Interviewer: What is the target, and where does the binder sit?

Designer: It is a predicted periplasmic lipoprotein from Pasteurellaceae. A nanobody is modelled against several strands and loops, including a proline-rich stretch. All structures and outcomes here are computed, not measured in an assay.

Interviewer: The target sequence is: MKKLFFLCGLSLLLAACSSTPSQNIVSENAPILNVEANLAPLIETKLHHNNVWLKNKSQQQLDVAYYFFWYDKNGVTQGEEPNLTSPSSLLLQPSQQTNLTPVPPTEQSVNYRLYLRLNKLQ

The starting nanobody is: QWQLVESGGGLVQAGGSLRLSCTASGFTLSNYINGWYRQTAGNEREWVAFIYKSGGTLYADSVKGRFTISRDNAKNTVYLQMNSLKPEDTAVYYCAAYNVRTQRYSWGQGTPVTVSS

Computed backbone of the complex, before any changes:
Amino acid sequence: MKKLFFLCGLSLLLAACSSTPSQNIVSENAPILNVEANLAPLIETKLHHNNVWLKNKSQQQLDVAYYFFWYDKNGVTQGEEPNLTSPSSLLLQPSQQTNLTPVPPTEQSVNYRLYLRLNKLQ
Amino acid sequence: QWQLVESGGGLVQAGGSLRLSCTASGFTLSNYINGWYRQTAGNEREWVAFIYKSGGTLYADSVKGRFTISRDNAKNTVYLQMNSLKPEDTAVYYCAAYNVRTQRYSWGQGTPVTVSS
């Protein structure tokens, strides 16, 4: 009896570890913005599903690196990891405004997180 | 140099159809995500349809069932078949190629589409 419960309990634990809970569906939300602290006071941002608007509100030229991370309706990461040696970036003059266009990497992609930082050149 | 050239835009009555074409030179379209976008005056550019390397497709809700994206790899060309056109579809349409790994994209020059009521 106790040995059978132990074996069943171990099997249930392994099954639970191998699956994502379906009842904890992450609802589709507005796009999520993450900005590093040293960039945050220098830039203004508006996120929409189909567009990102950016403005350099500082008096200096900014080199802004950006990363999109996409998720499906269940919150599962979509596409390839954007861990490249050379990140995509924007060179923004003082008061310059620009737009980025979010591109879903897969047919299942429904929402994104945008990560912004100052480009750390060597 | 990478170039994307759109064609096929024009004036059409509501309920009509147009076929847009986008031909790439200097690179192979099927190695990238290909997309169609549109922009109206004073508004942000919005995506309309994507075709992935696999041939899978994605459509904006406003065009589902009316628009079809396709790719002819031999001609290095992506198409947008636009049926049942509405005045709200009036925009400049842009073709794009997107590299998922670098998160960089290239734009065409745009082709204007006007749908009259």
């Amino acid at each position: 009896m106790k040995k059978l419960f132990f074996l069943c309990g171990l099997s249930l634990l392994l099954a639970a570890c191998s699956s994502t809970p379906s009842q904890n569906i992450v609802s589709e939300n507005a796009p999520i913005l993450n900005v590093e602290a040293n960039l945050a006071p220098l830039i203004e941002t508006k996120l929409h599903h189909n567009n990102v608007w950016l403005k350099n509100k500082s008096q200096q030229q900014l080199d802004v690196a950006y990363y999109f991370f996409w998720y499906d309706k269940n919150g599962v990461t979509q596409g390839e990891e954007p861990n490249l040696t050379s990140p995509s970036s924007l060179l923004l003059q003082p008061s310059q405004q620009t737009n980025l266009t979010p591109v879903p990497p897969t047919e299942q992609s429904v929402n994104y997180r945008l990560y912004l930082r100052l480009n750390k050149l060597q | 140099q990478w170039q994307l050239v759109e064609s096929g835009g024009g004036l059409v009555q509501a309920g009509g159809s147009l076929r847009l074409s986008c031909t790439a030179s200097g690179f192979t379209l099927s190695n990238y995500i290909n997309g169609w976008y549109r922009q109206t005056a004073g508004n942000e550019r919005e995506w309309v349809a994507f075709i992935y390397k696999s041939g899978g497709t994605l459509y904006a809700d406003s065009v589902k069932g009316r628009f079809t994206i396709s790719r002819d790899n031999a001609k290095n060309t992506v198409y947008l078949q636009m049926n049942s056109l509405k005045p709200e579809d009036t925009a400049v349409y842009y073709c794009a190629a997107y590299n998922v790994r670098t998160q960089r994209y290239s734009w065409g020059q745009g082709t204007p589409v006007t749908v009259s009521s």

Numbering runs sequentially along each chain, residues are the binder's unless called the target's, and the parent is the best design so far. I33V shortens a CDR1 isoleucine resting on target Pro105. Is predicted binding stronger or weaker?

Designer: About equal, so the parent stays. Valine only grazes target Val103, Pro104 and Pro105, suggesting that close packing here adds little.

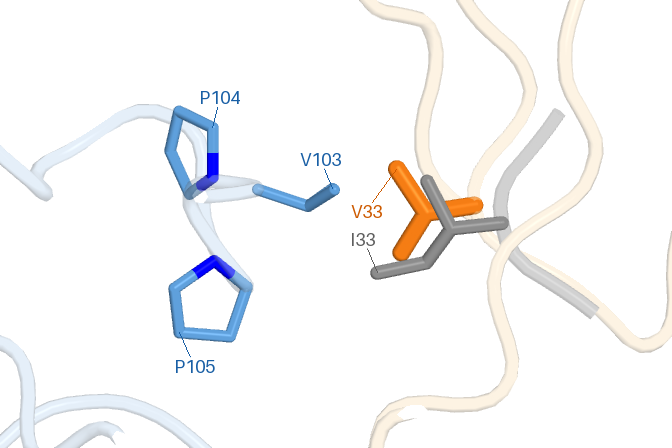
I33V beside target Val103, Pro104 and Pro105, with the old side chain gray, the new orange and the target blue. The close-ups each come from a single predicted structure, whose polar contacts are dashed; the text follows the consensus of the predictions, so the two can differ.

Interviewer: Y98W enlarges a CDR3 tyrosine lying against target Val103. Tighter or looser?

Designer: Looser, by prediction. The mutant has no reliable pose, so contacts cannot explain why.

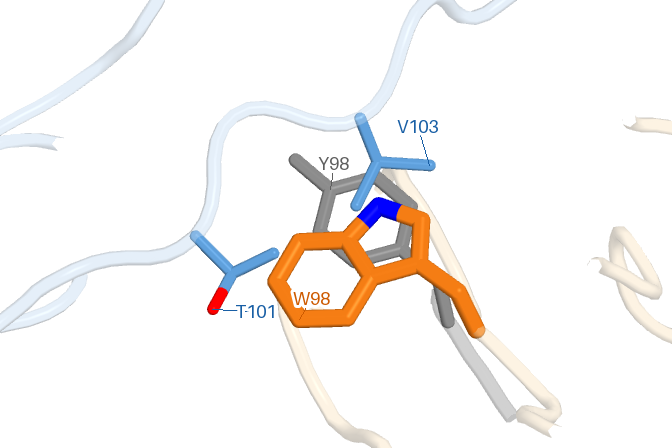
Y98W beside target Thr101 and Val103.

Interviewer: In CDR3, Tyr105 touches target Thr101 and hydrogen-bonds to its backbone. How does Y105L compare with the parent?

Designer: It is predicted to bind more tightly and becomes the parent. Leucine gives up that bond but touches both target Thr101 and Val103, probably fitting their methyl groups better. Trp47 gains a hydrogen bond to target Asn50, while Gln103 and Arg104 each lose one.

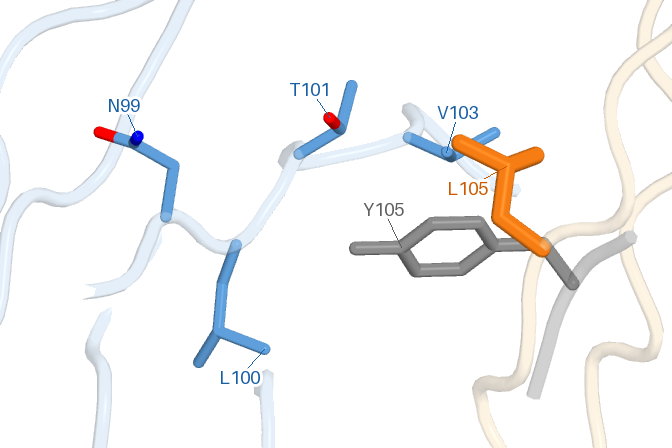
Y105L beside target Asn99, Leu100, Thr101 and Val103.

Interviewer: Y98W+Q103G changes the tyrosine on target Val103 and a CDR3 glutamine that touches target Tyr67 and hydrogen-bonds to target Tyr66 and Phe68. Is this mutant stronger?

Designer: No, it is predicted to be weaker. Tryptophan still meets target Val103, but glycine makes no lasting contact, and Thr102 loses its bond to target Ser88. Either mutation could contribute.

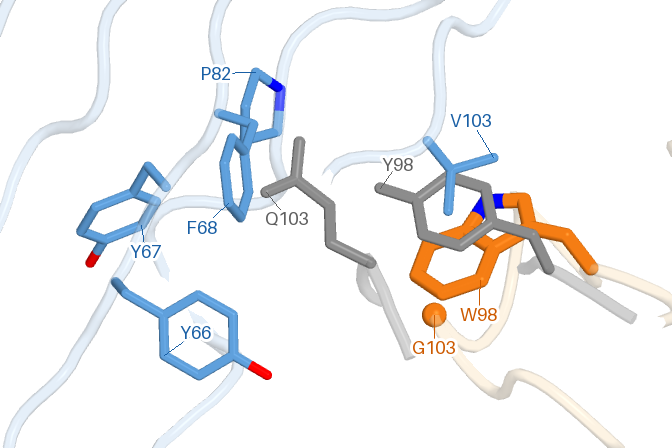
Y98W+Q103G beside target Tyr66, Tyr67, Phe68 and Val103.

Interviewer: I33V+L58K alters the isoleucine on target Pro105 and a CDR2 leucine on target Pro104 and Glu107. Stronger or weaker?

Designer: Stronger in the prediction, and both mutations carry forward. Valine only brushes the prolines, while lysine keeps leucine's contacts and hydrogen-bonds to the backbone of target Glu107 and Ser109. Since I33V alone is about neutral in the starting design, lysine probably supplies the gain.

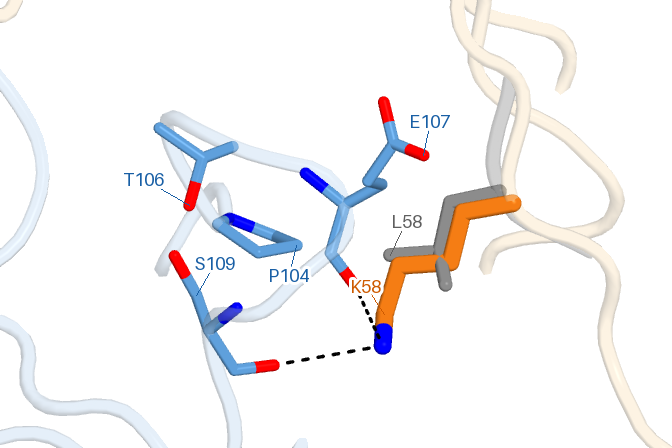
L58K beside target Pro104, Thr106, Glu107 and Ser109.

Interviewer: Gln103 lies against target Phe68 and bonds to its backbone. Tighter or looser after Q103I?

Designer: Far looser, as modelled. Isoleucine still touches that phenylalanine, but its side chain cannot hydrogen-bond, so the amide likely matters. Val100 also loses contact with target Glu80.

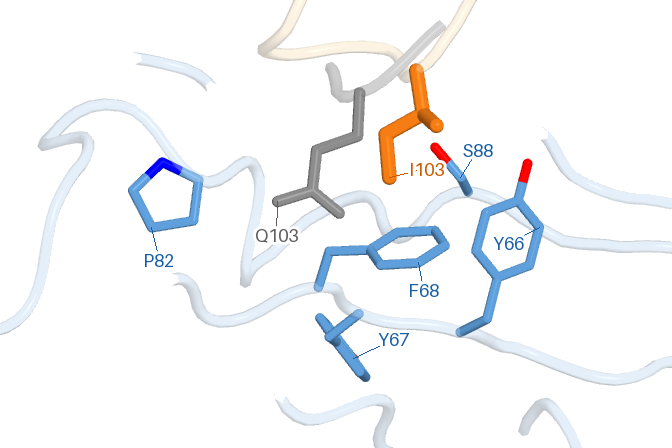
Q103I beside target Tyr66, Tyr67 and Phe68.

Interviewer: In CDR2, Tyr52 covers target Pro105 through Glu107 and bonds to the backbone of target Pro104 and Thr106. Gly56 skims target Glu107. Does Y52T+G56R bind more tightly or more loosely than the parent?

Designer: Much more loosely, the prediction says, with no dependable pose. Losing the ring or crowding the loop with arginine could be responsible, but the effects cannot be separated.

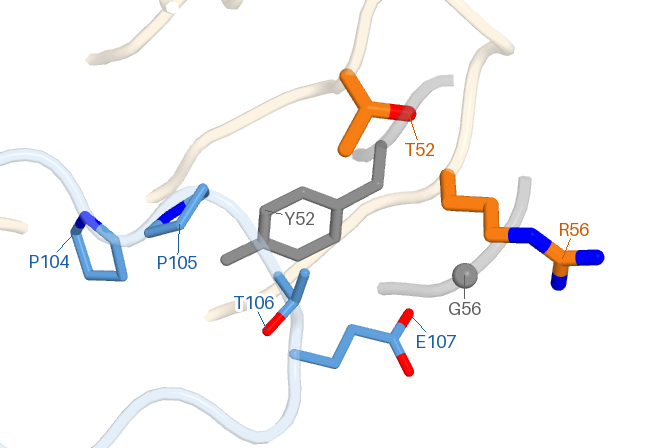
Y52T+G56R beside target Pro104 through Glu107.

Interviewer: V100W enlarges a CDR3 valine touching target Gly79, Glu80 and Pro105. Is it a stronger binder?

Designer: No, predicted binding is weaker. Tryptophan keeps those contacts and reaches target Trp70, but Tyr52 and Lys58 each lose a bond to the target backbone. The bulk may shift CDR2 out of place.

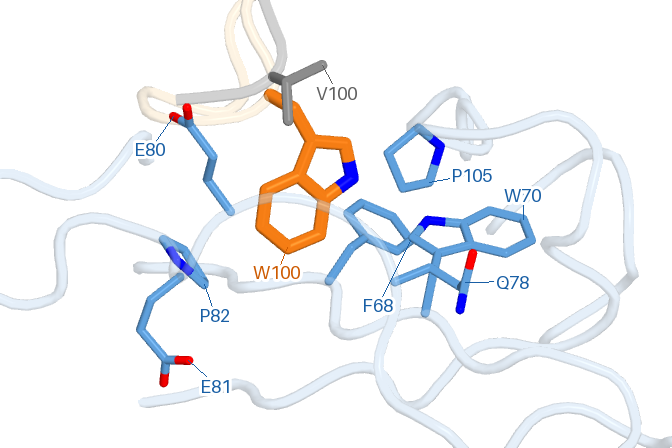
V100W beside target Trp70, Glu80 and Pro105.

Interviewer: Y98P replaces the tyrosine on target Val103 with proline. Stronger or weaker?

Designer: Far weaker, by prediction. That contact survives, but Tyr52 loses both bonds to the target backbone, and Glu44 leaves target Asn51. Proline may distort the base of CDR3.

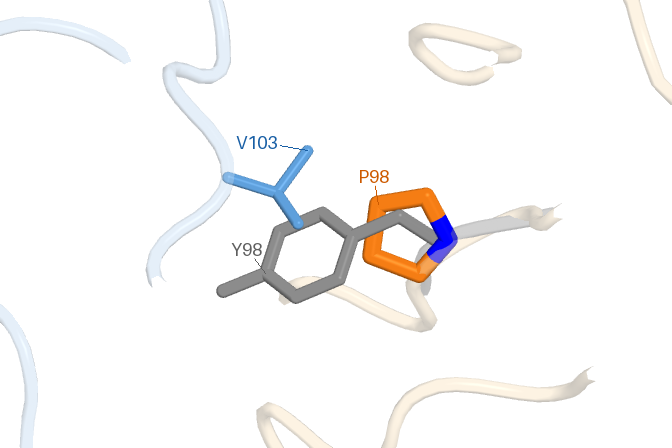
Y98P beside target Val103.

Interviewer: Arg101 in CDR3 forms a salt bridge with target Glu80. Tighter or looser after R101D?

Designer: Looser, as computed. Aspartate finds no stable partner, and Val100 loses contact with target Glu80 and Pro105. Repulsion between the two acids is a plausible cause.

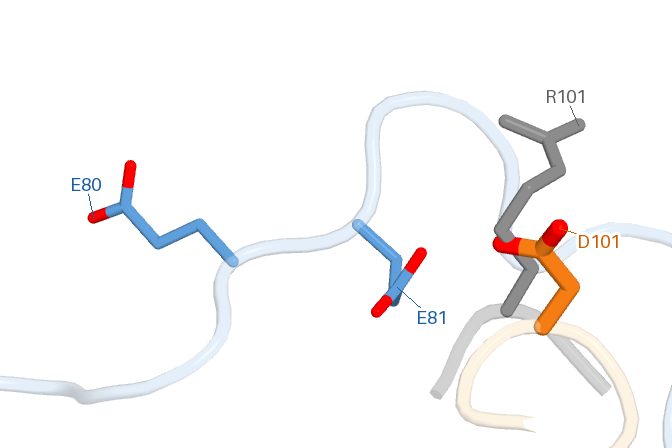
R101D beside target Glu80 and Glu81.

Interviewer: Y98L puts leucine where tyrosine meets target Val103. How does it compare with the parent?

Designer: It is expected to bind far more loosely. Leucine still touches that valine, so the contacts leave the drop unexplained.

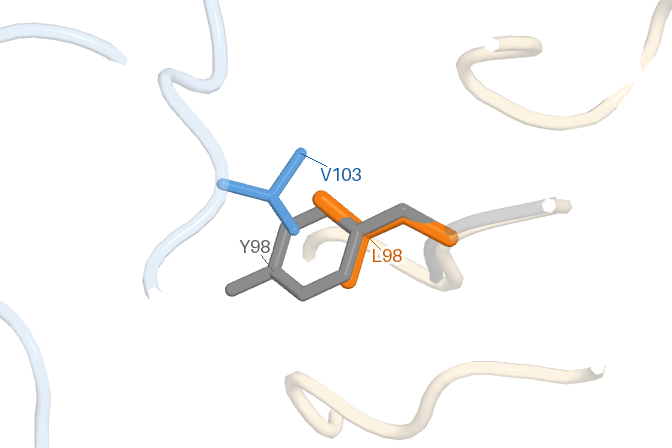
Y98L beside target Val103.

Interviewer: Is Y98I, with isoleucine replacing that same tyrosine, stronger?

Designer: No, it is predicted to be far weaker. Contact with target Val103 remains, but Gln103 switches its bond from the backbone of target Phe68 to that of target Val103, and Trp107 leaves target Thr101. Tyrosine may help position its neighbours.

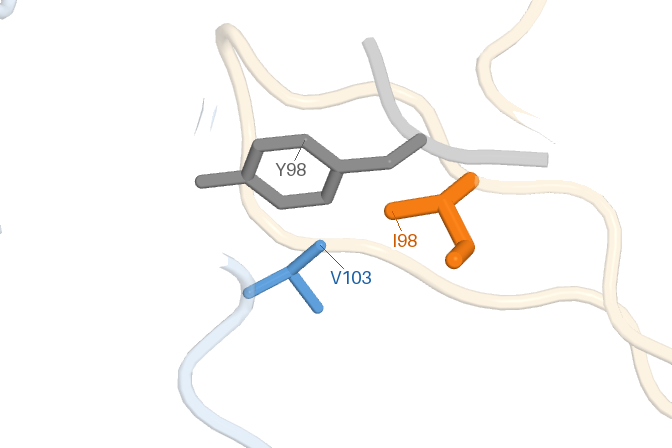
Y98I beside target Val103.

Interviewer: Y52F removes the hydroxyl from the tyrosine bonded to the backbone of target Pro104 and Thr106. Stronger or weaker?

Designer: Stronger, as modelled, making this the parent. The bonds go, but the ring lies along target Pro104 through Glu107. Lys53 gains a salt bridge to target Glu80 and Val33 settles on target Pro105, while Lys58 lets go of target Pro104 and Glu107. This loop seems to reward ring packing over the hydroxyl's bonds.

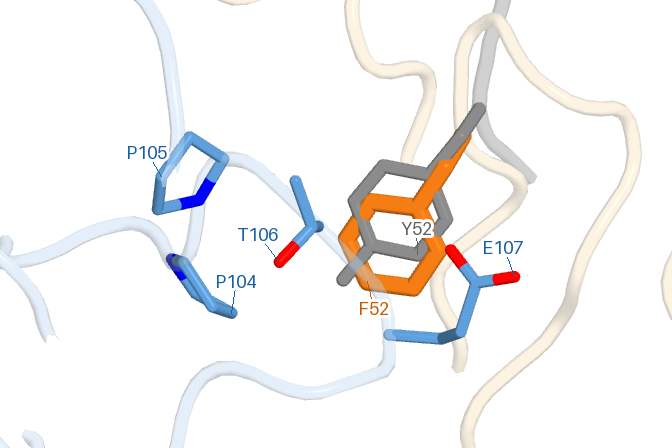
Y52F beside target Pro104 through Glu107.

Interviewer: F52M swaps the ring on that loop for a flexible chain. Tighter or looser?

Designer: Far looser in the prediction. Methionine touches target Pro104 and Thr106 but misses target Pro105 and Glu107. Flat aromatic faces stack well on prolines, so hydrophobicity alone is probably insufficient.

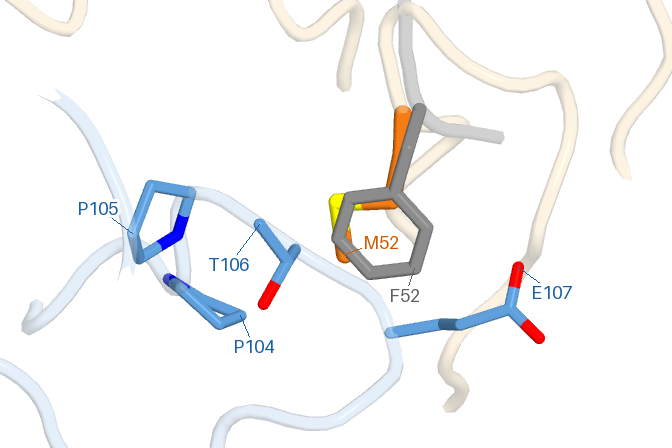
F52M beside target Pro104 through Glu107.

Interviewer: Y98G removes the side chain resting on target Val103. Does it bind more tightly or more loosely than the parent?

Designer: Much more loosely, by prediction. Glycine hardly reaches that valine, Phe50 loses it, and Trp47 loses its bond to target Asn50. The neighbours may be rearranging around a cavity.

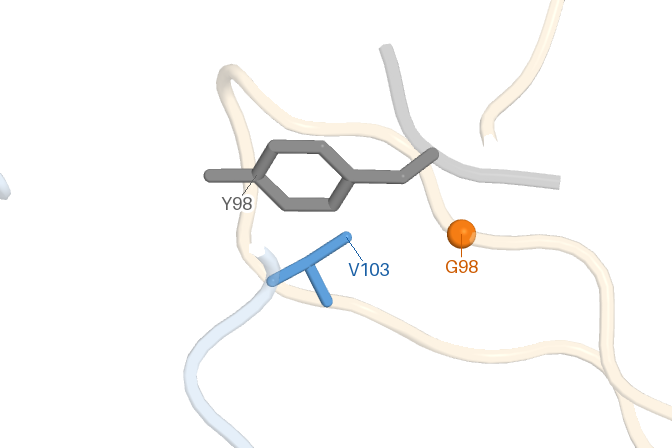
Y98G beside target Val103.

Interviewer: K53Q neutralizes the CDR2 lysine paired with target Glu80. Is this mutant stronger?

Designer: No, it is predicted to bind about as well, so lysine stays. Glutamine holds no steady contact. The bridge appears dispensable, perhaps because Arg101 pairs with the same glutamate.

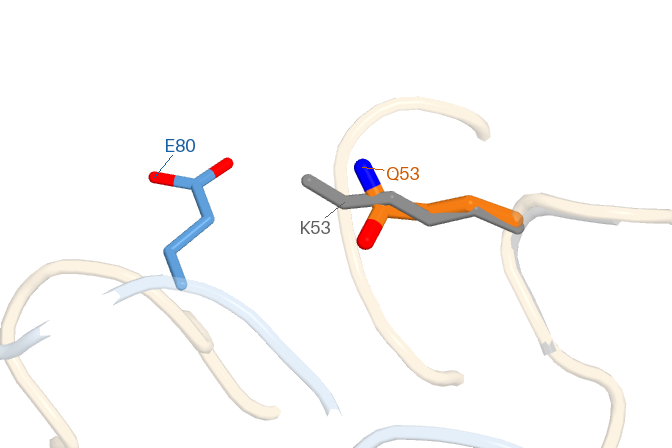
K53Q beside target Glu80.

Interviewer: Y98T exchanges the tyrosine on target Val103 for a small polar residue. Stronger or weaker?

Designer: Weaker, as computed. Threonine touches that valine, but Phe50 loses it, and Val100 leaves target Gly79 and Glu80. Tyrosine's particular shape seems to matter, though the contacts do not explain why threonine costs less than leucine.

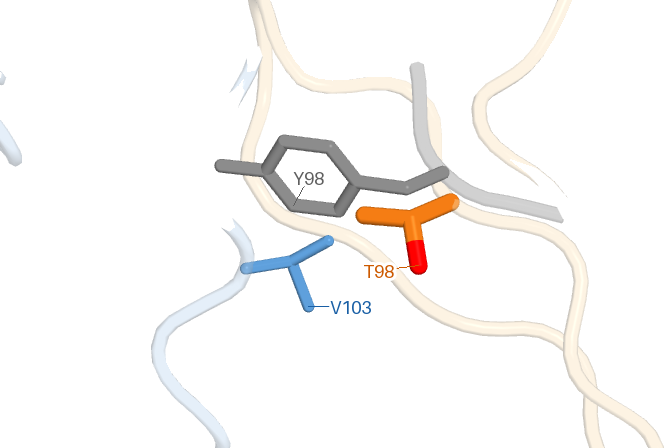
Y98T beside target Val103.

Interviewer: Leu105 sits on target Thr101 and Val103. Tighter or looser after L105I?

Designer: Neither, really, in the prediction, so leucine stays. Isoleucine touches the same pair, suggesting that this patch accepts either branching pattern.

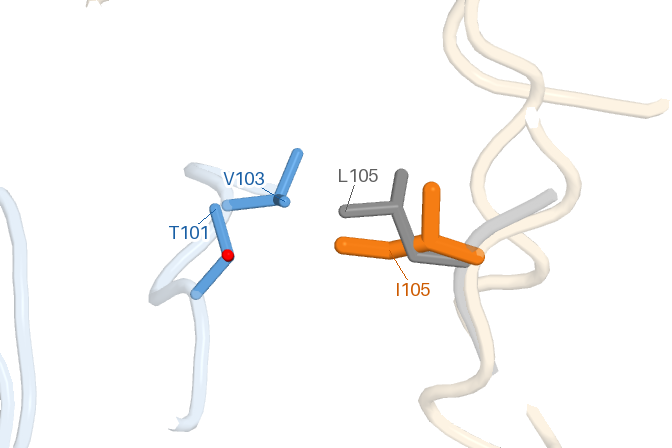
L105I beside target Thr101 and Val103.

Interviewer: Which design is best overall?

Designer: The one carrying I33V+Y52F+L58K+Y105L. It has a confidently modelled interface and is predicted to bind far better than the start. Its sequence is: QWQLVESGGGLVQAGGSLRLSCTASGFTLSNYVNGWYRQTAGNEREWVAFIFKSGGTKYADSVKGRFTISRDNAKNTVYLQMNSLKPEDTAVYYCAAYNVRTQRLSWGQGTPVTVSS

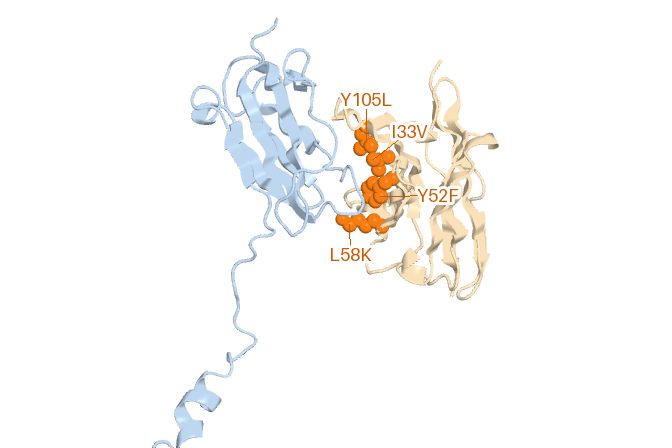
The final complex, with the target pale blue, the binder pale orange and the side chains changed by I33V+Y52F+L58K+Y105L as orange spheres.

Interviewer: What does this target want from a binder?

Designer: The predictions favor nonpolar packing along target Thr101 through Glu107. That means an aromatic ring at binder position 52, preferably phenylalanine, leucine or isoleucine at 105, and tyrosine at 98, which joins Phe50 on target Val103. Position 33 accepts valine or isoleucine.

Around that core, they favor Gln103 bonding to the backbone of target Phe68, Arg101 pairing with target Glu80, and probably Lys58 reaching the backbone of target Ser109. They disfavor replacing Tyr98, losing the ring at 52 or the amide at 103, and placing tryptophan at 100 or an acid at 101.